The target was a DUF2795 domain-containing protein from Methanobacterium, possibly a single domain of it.

Target sequence: MRGGENLAQKRQKRFNVSPAQVEKSIKGTHFPAQKQDLIQRARENHANQDVLKVLENMPDKQFNSPVDISKAMGKM

Starting antibody Fv, numbered sequentially along each chain: VH: QVQLVQSGAEVKKPGASVKVSCKASGYTSDIGNINWVRQAPGQGLEWMGWIISKIGLINYAQKVQGRVTMTADTSTSTAYMDLRSLRSDDTAVYYCARRYKVEEGGGEVEGEVWGQGTTVTVSS VL: DIVMTQTPLSLSVTPGQPASISCKSSQSLLDSDGNIELYWYLQKPGQPPQLLIYENSNRASGVPDRFSGSGSGTDFTLKISRVEAEDVGIYYCMQHLGETRTFGQGTKVEIK

All structures and binding outcomes here were computed rather than measured.

## Mutant 1: heavy N59K/light G98K

Heavy N59 in CDR-H2 rested against target P19, while light G98 in CDR-L3 only grazed target S70, K71 and G74. Changing both to lysine came out behind in the prediction. Heavy K59 kept the P19 contact, and light K98 lay against S70. Extra positive charge near the target's K71 may have been unfavorable, but neither substitution could be blamed individually.

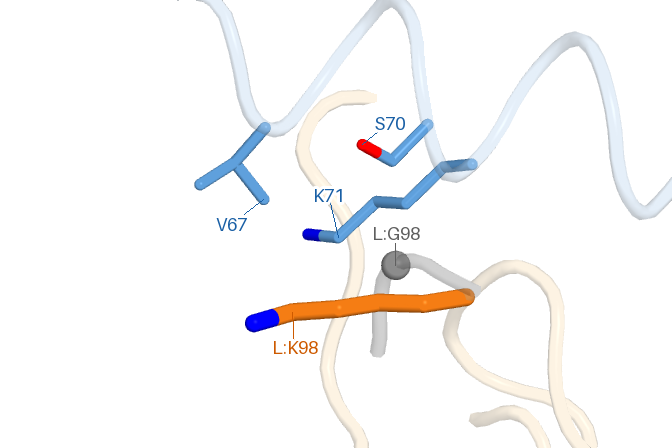
Light G98K beside target V67, S70 and K71, with the old side chain in gray, the new one in orange and target residues in blue. These views use one predicted model apiece and draw its polar contacts as dashes; the text follows the consensus of the predictions, so the two can differ.

## Mutant 2: heavy G56H/N59T

In CDR-H2, heavy G56 made a backbone-to-backbone hydrogen bond with target V17, and heavy N59 touched target P19. This mutant scored far below the parent sequence. Both contacts survived, but heavy W50 lost P19, and backbone hydrogen bonds from heavy K54 to target K53 and light R101 to target G74 disappeared. Light H96 bonded to G74 instead. Glycine permits turns that other residues strain to make, so histidine may have distorted the loop, though threonine could also have contributed.

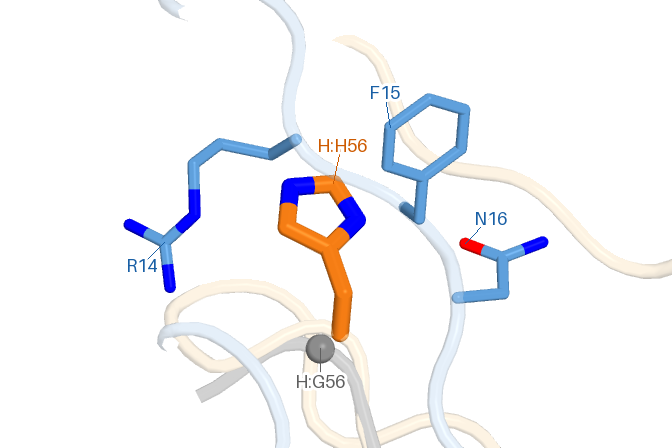
Heavy G56H beside target R14, F15 and N16.

## Mutant 3: heavy N33K

Heavy N33 in CDR-H1 hydrogen-bonded to the backbone of M76, the target's last residue. Lysine here was predicted to be advantageous, and the mutant became the parent sequence. K33 bonded to the backbones of both target G74 and M76, although heavy I55 lost touch with target V54. A long, positively charged side chain probably suited the exposed backbone oxygens at the end of the target's final helix.

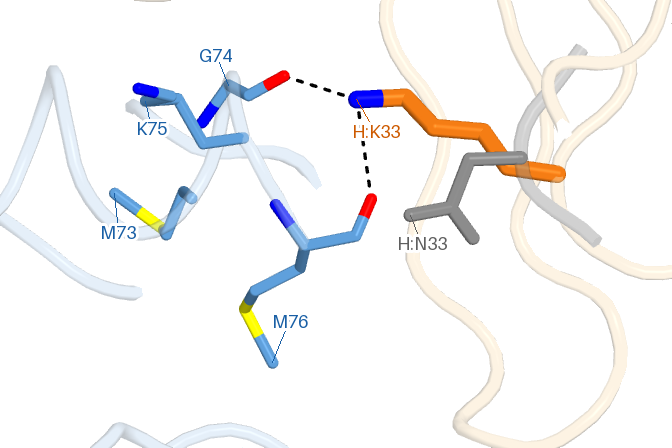
Heavy N33K with target M73, G74, K75 and M76.

## Mutant 4: heavy I58M

Heavy I58 in CDR-H2 leaned on target F15, and its backbone paired with target V17. With methionine, the design scored below the parent sequence. M58 preserved the backbone bond but contacted target N16 and S18 instead of F15. A flexible, unbranched side chain may have supported this segment less well, though the contacts gave no clear explanation.

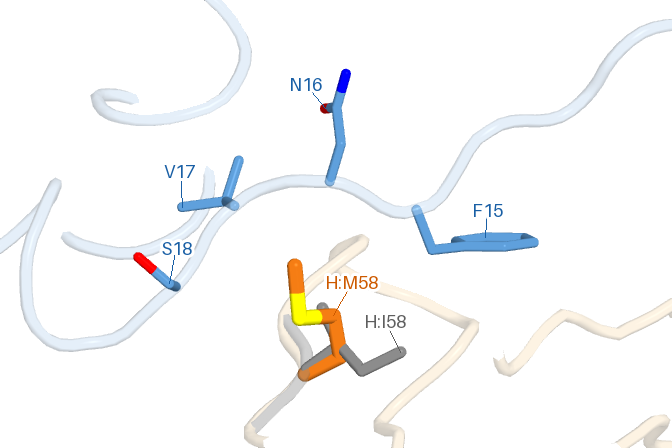
Heavy I58M with target F15, N16, V17 and S18.

## Mutant 5: heavy I55Y

Heavy I55, also in CDR-H2, sat against target N57 and M76. The prediction put tyrosine behind isoleucine. Y55 touched the same residues, but heavy K33 lost its bond to the M76 backbone and light H96 lost contact with target K75. The larger ring may have nudged the target's C-terminus away from those partners.

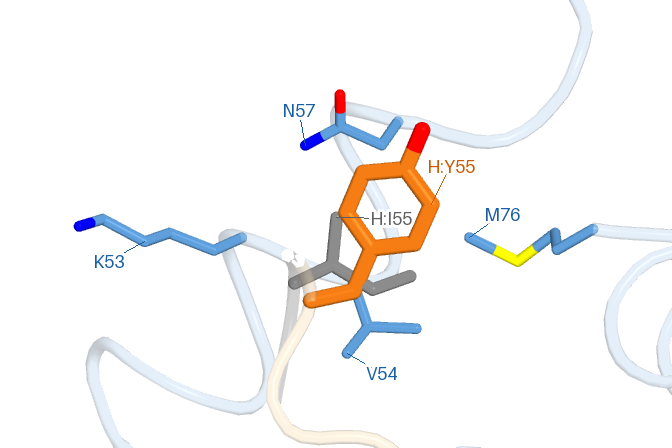
Heavy I55Y with target K53, V54, N57 and M76.

## Mutant 6: light G98E

Light G98 had only glancing contact with target S70, K71 and G74. Glutamate was predicted to be tolerated, with no gain, and the parent sequence stayed. E98 rested on S70 without forming a salt bridge to K71. Meanwhile, heavy I55 lost target M76 and light H96 lost target K75. The added acid apparently found no useful partner.

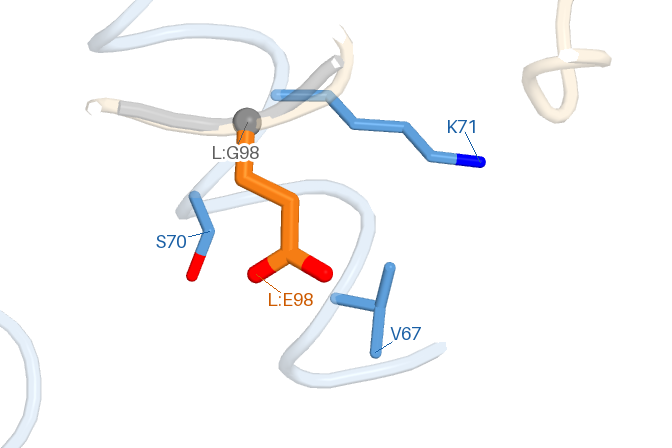
Light G98E beside target V67, S70 and K71.

## Mutant 7: heavy L57F

Heavy L57 in CDR-H2 nestled among target V17, S18, P19, V54 and M73. Phenylalanine came out ahead in the prediction and was carried forward alongside heavy K33. F57 retained all those contacts and also reached target V22 and M76, while heavy I55 traded M76 for target K53. The ring probably filled a largely hydrophobic pocket more completely than leucine had.

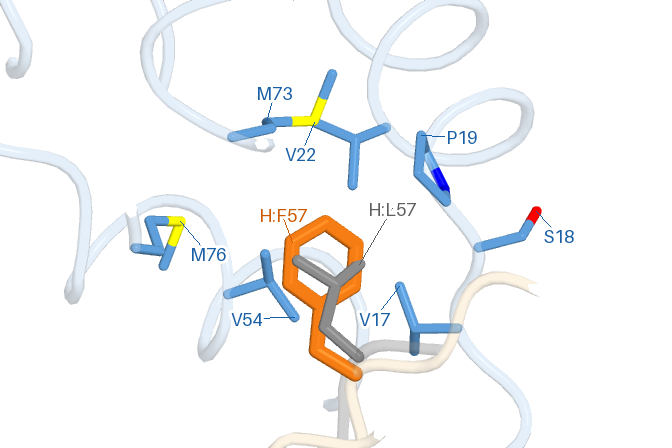
Heavy L57F among target V17, S18, P19, V22, V54, M73 and M76.

## Mutant 8: light G98T

Light G98, still just brushing target S70, K71 and G74, was changed to threonine. The mutant scored level with the parent sequence and was not kept. T98 touched S70, while light E99 lost its hydrogen bond to that serine. Light S32 switched its hydrogen bond from target D68 to K61, and light D31 stopped lying against K71. Together with the glutamate result, this suggested that position 98 had room for a side chain but little to gain from one.

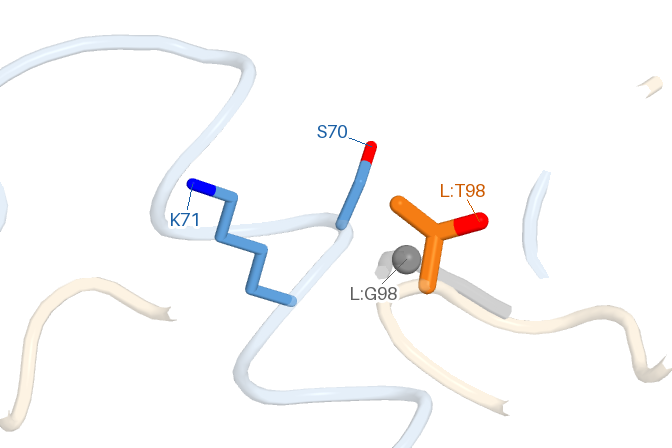
Light G98T beside target S70 and K71.

## Mutant 9: light L30F/S32R

In CDR-L1, light L30 made a backbone hydrogen bond with target K71, and light S32 hydrogen-bonded to target D68. The paired substitutions were predicted to be highly damaging. R32 formed a salt bridge with D68 and touched target N64, but F30 had no lasting target contact. Across the interface, heavy W50 lost target P19, and heavy I52 and F57 both lost target M76. The bulkier loop may have shifted the whole Fv, outweighing the new salt bridge, but the effects of the two substitutions could not be separated.

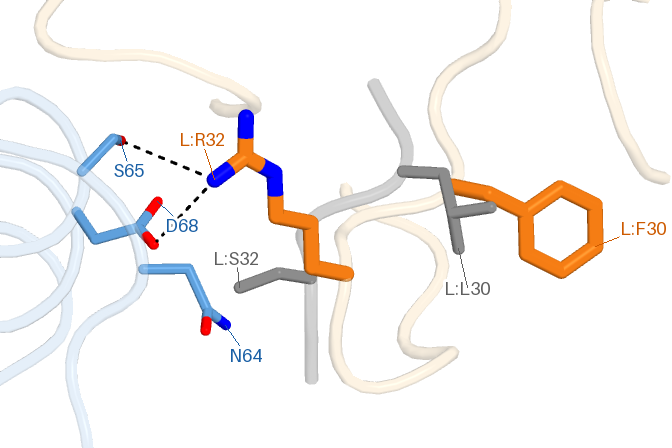
Light L30F/S32R with target N64, S65 and D68.

## Mutant 10: heavy I58L

Heavy I58 contacted target F15 and shared a backbone hydrogen bond with target V17. Leucine made no real difference to the prediction, so isoleucine stayed. L58 kept the backbone bond and touched target N16 instead of F15. Losing F15 was therefore unlikely to be the whole reason that methionine had fallen behind.

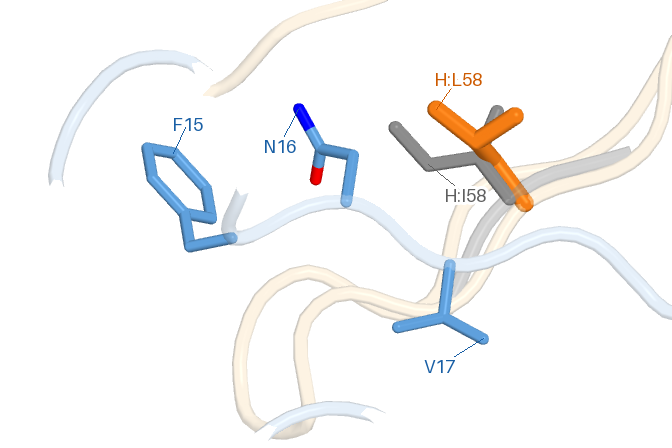
Heavy I58L with target F15, N16 and V17.

## Mutant 11: light L97Q

Light L97 in CDR-L3 lay against target K71. The glutamine mutant scored about the same as the parent sequence and was not adopted. Q97 maintained the contact, which suggested that it did not depend on a strongly hydrophobic side chain.

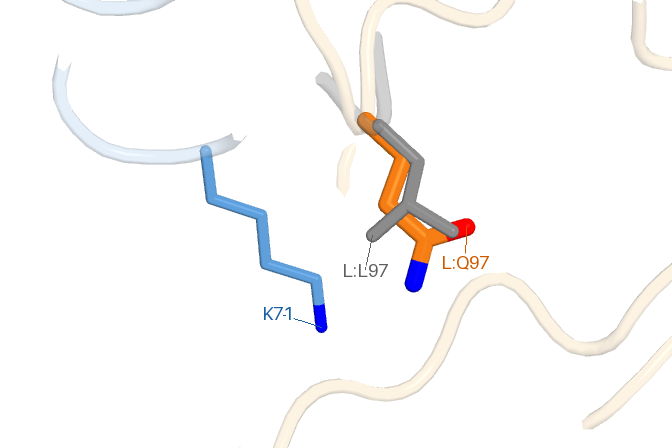
Light L97Q beside target K71.

## Mutant 12: heavy I51Y/light E99V

Heavy I51 in CDR-H2 had no persistent target contact in this parent sequence. Light E99 in CDR-L3 touched target P19, S70 and M73 and hydrogen-bonded to S70, but sat close to the like-charged target E23. The double mutant came out ahead in the prediction and became the parent sequence.

Heavy Y51 rested against target N16 and hydrogen-bonded to it. Light V99 gave up S70 but kept P19 and M73, without the nearby charge conflict. Light D31 also gained a salt bridge to target K75, and light S32 moved its hydrogen bond from target D68 to K61. The new N16 contact, relief of repulsion, or both could have explained the gain.

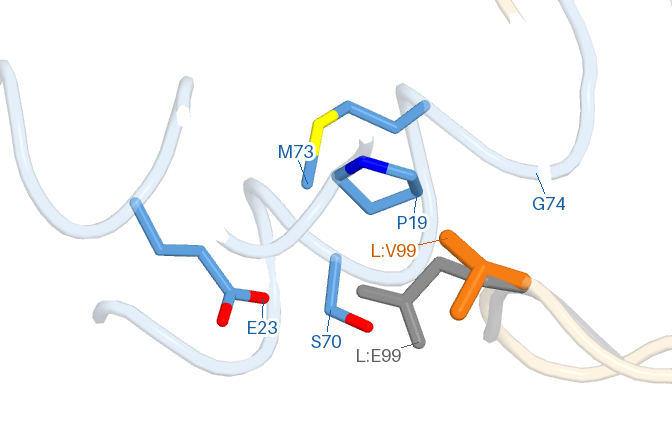
Light E99V with target P19, E23, S70, M73 and G74.

## Mutant 13: heavy I58L

With heavy Y51 present, heavy I58 touched target N16 and still paired with the backbone of target V17. Leucine in this setting was predicted to be neutral and was not retained. L58 reproduced both interactions, while light S32 lost contact with target D68. The two isomers appeared interchangeable here.

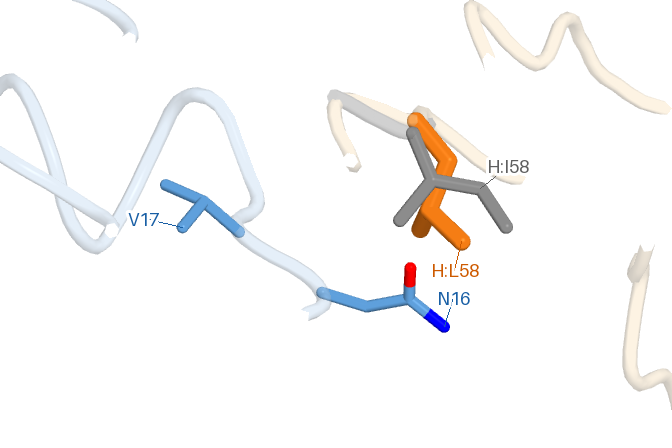
Heavy I58L beside target N16 and V17.

## Mutant 14: light N35T

Light N35 in CDR-L1 only skimmed target K75. Threonine left the prediction essentially unchanged, and the parent sequence stood. T35 was equally peripheral, but light D33 moved its salt bridge from target K61 to K75, and light E55 lost its own bridge to K75. The light chain's acids seemed able to exchange lysine partners at little cost.

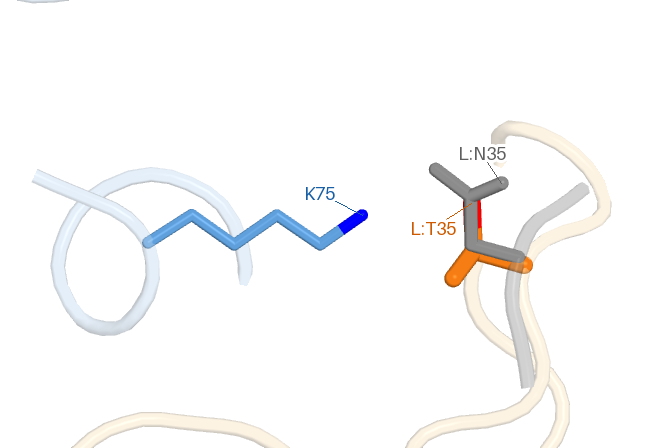
Light N35T beside target K75.

## Mutant 15: heavy Y51F

Heavy Y51 both lay against target N16 and hydrogen-bonded to it. Without the hydroxyl, the mutant scored on a par with the parent sequence, and tyrosine was kept. F51 still touched N16 but made no hydrogen bond. Any benefit from this position therefore probably came from the ring.

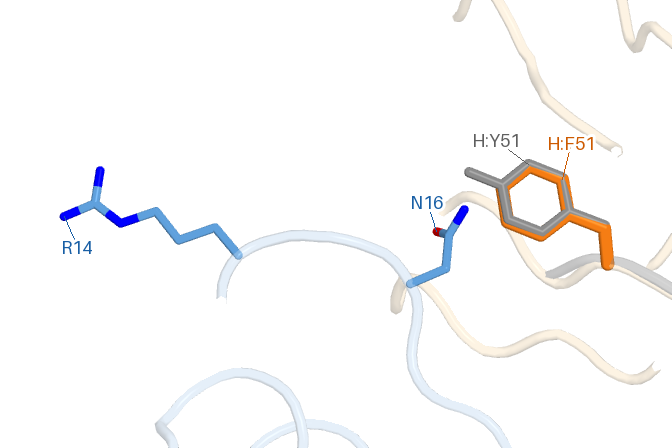
Heavy Y51F beside target R14 and N16.

## Mutant 16: heavy F57E

Heavy F57 occupied the pocket formed by target V17, S18, P19, V22, V54, M73 and M76. Glutamate came out far behind in the prediction and was discarded. The complex could not be modelled reliably, so no new contacts could be assigned. Burying a carboxylate among nonpolar side chains would be costly, which fitted the earlier preference for phenylalanine over leucine.

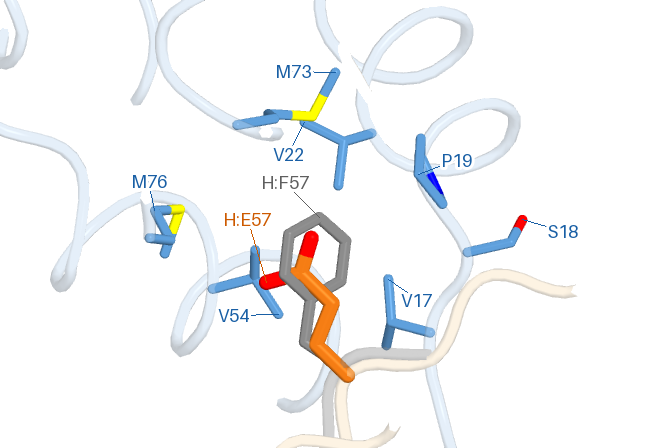
Heavy F57E, laid onto the parent sequence's pose, among target V17, S18, P19, V22, V54, M73 and M76.

## Mutant 17: heavy I58V

Heavy I58 touched target N16 and was hydrogen-bonded through its backbone to target V17. The smaller valine was predicted to be tolerated without improvement, so the parent sequence remained. V58 preserved both interactions, and light S32 lost contact with target D68. Branched aliphatic residues all seemed adequate here, probably because the main interaction ran through the backbone.

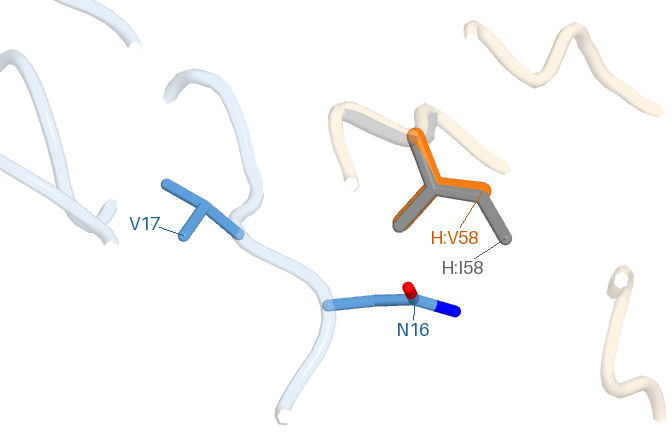
Heavy I58V beside target N16 and V17.

## Final design and target preferences

The best design was mutant 12, carrying heavy N33K/I51Y/L57F and light E99V. It scored far above the starting antibody, and its interface was modelled with confidence.

Final sequence: VH: QVQLVQSGAEVKKPGASVKVSCKASGYTSDIGKINWVRQAPGQGLEWMGWYISKIGFINYAQKVQGRVTMTADTSTSTAYMDLRSLRSDDTAVYYCARRYKVEEGGGEVEGEVWGQGTTVTVSS VL: DIVMTQTPLSLSVTPGQPASISCKSSQSLLDSDGNIELYWYLQKPGQPPQLLIYENSNRASGVPDRFSGSGSGTDFTLKISRVEAEDVGIYYCMQHLGVTRTFGQGTKVEIK

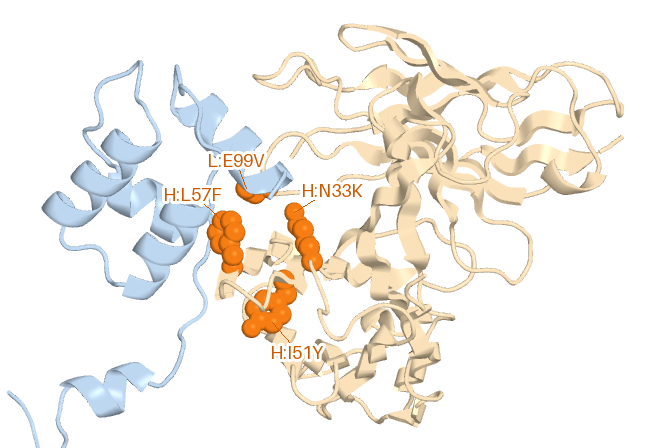
The whole final complex, with the target in pale blue, the binder in pale orange and side chains that differ from the start as orange spheres.

The predictions favored a large hydrophobic side chain at heavy 57, in the pocket around target V17, P19, V22, V54, M73 and M76. On either side, heavy G56 and a branched aliphatic residue at heavy 58 paired with the V17 backbone. Lysine was preferred at heavy 33, where it reached the backbones of target G74 and M76. An aromatic ring at heavy 51 and valine at light 99 were favored, although they were only introduced together.

On the light chain, acidic D31, D33 and E37 in CDR-L1 and E55 in CDR-L2 complemented target K61 and K75, while positions 35, 97 and 98 accepted changes without benefit.

The predictions argued most clearly against an acid at heavy 57, and also against tyrosine at heavy 55 and methionine at heavy 58. Replacing heavy G56 or N59, putting lysine at light 98, and enlarging light 30 or 32 were disfavored only in pairs, so their individual costs remained uncertain.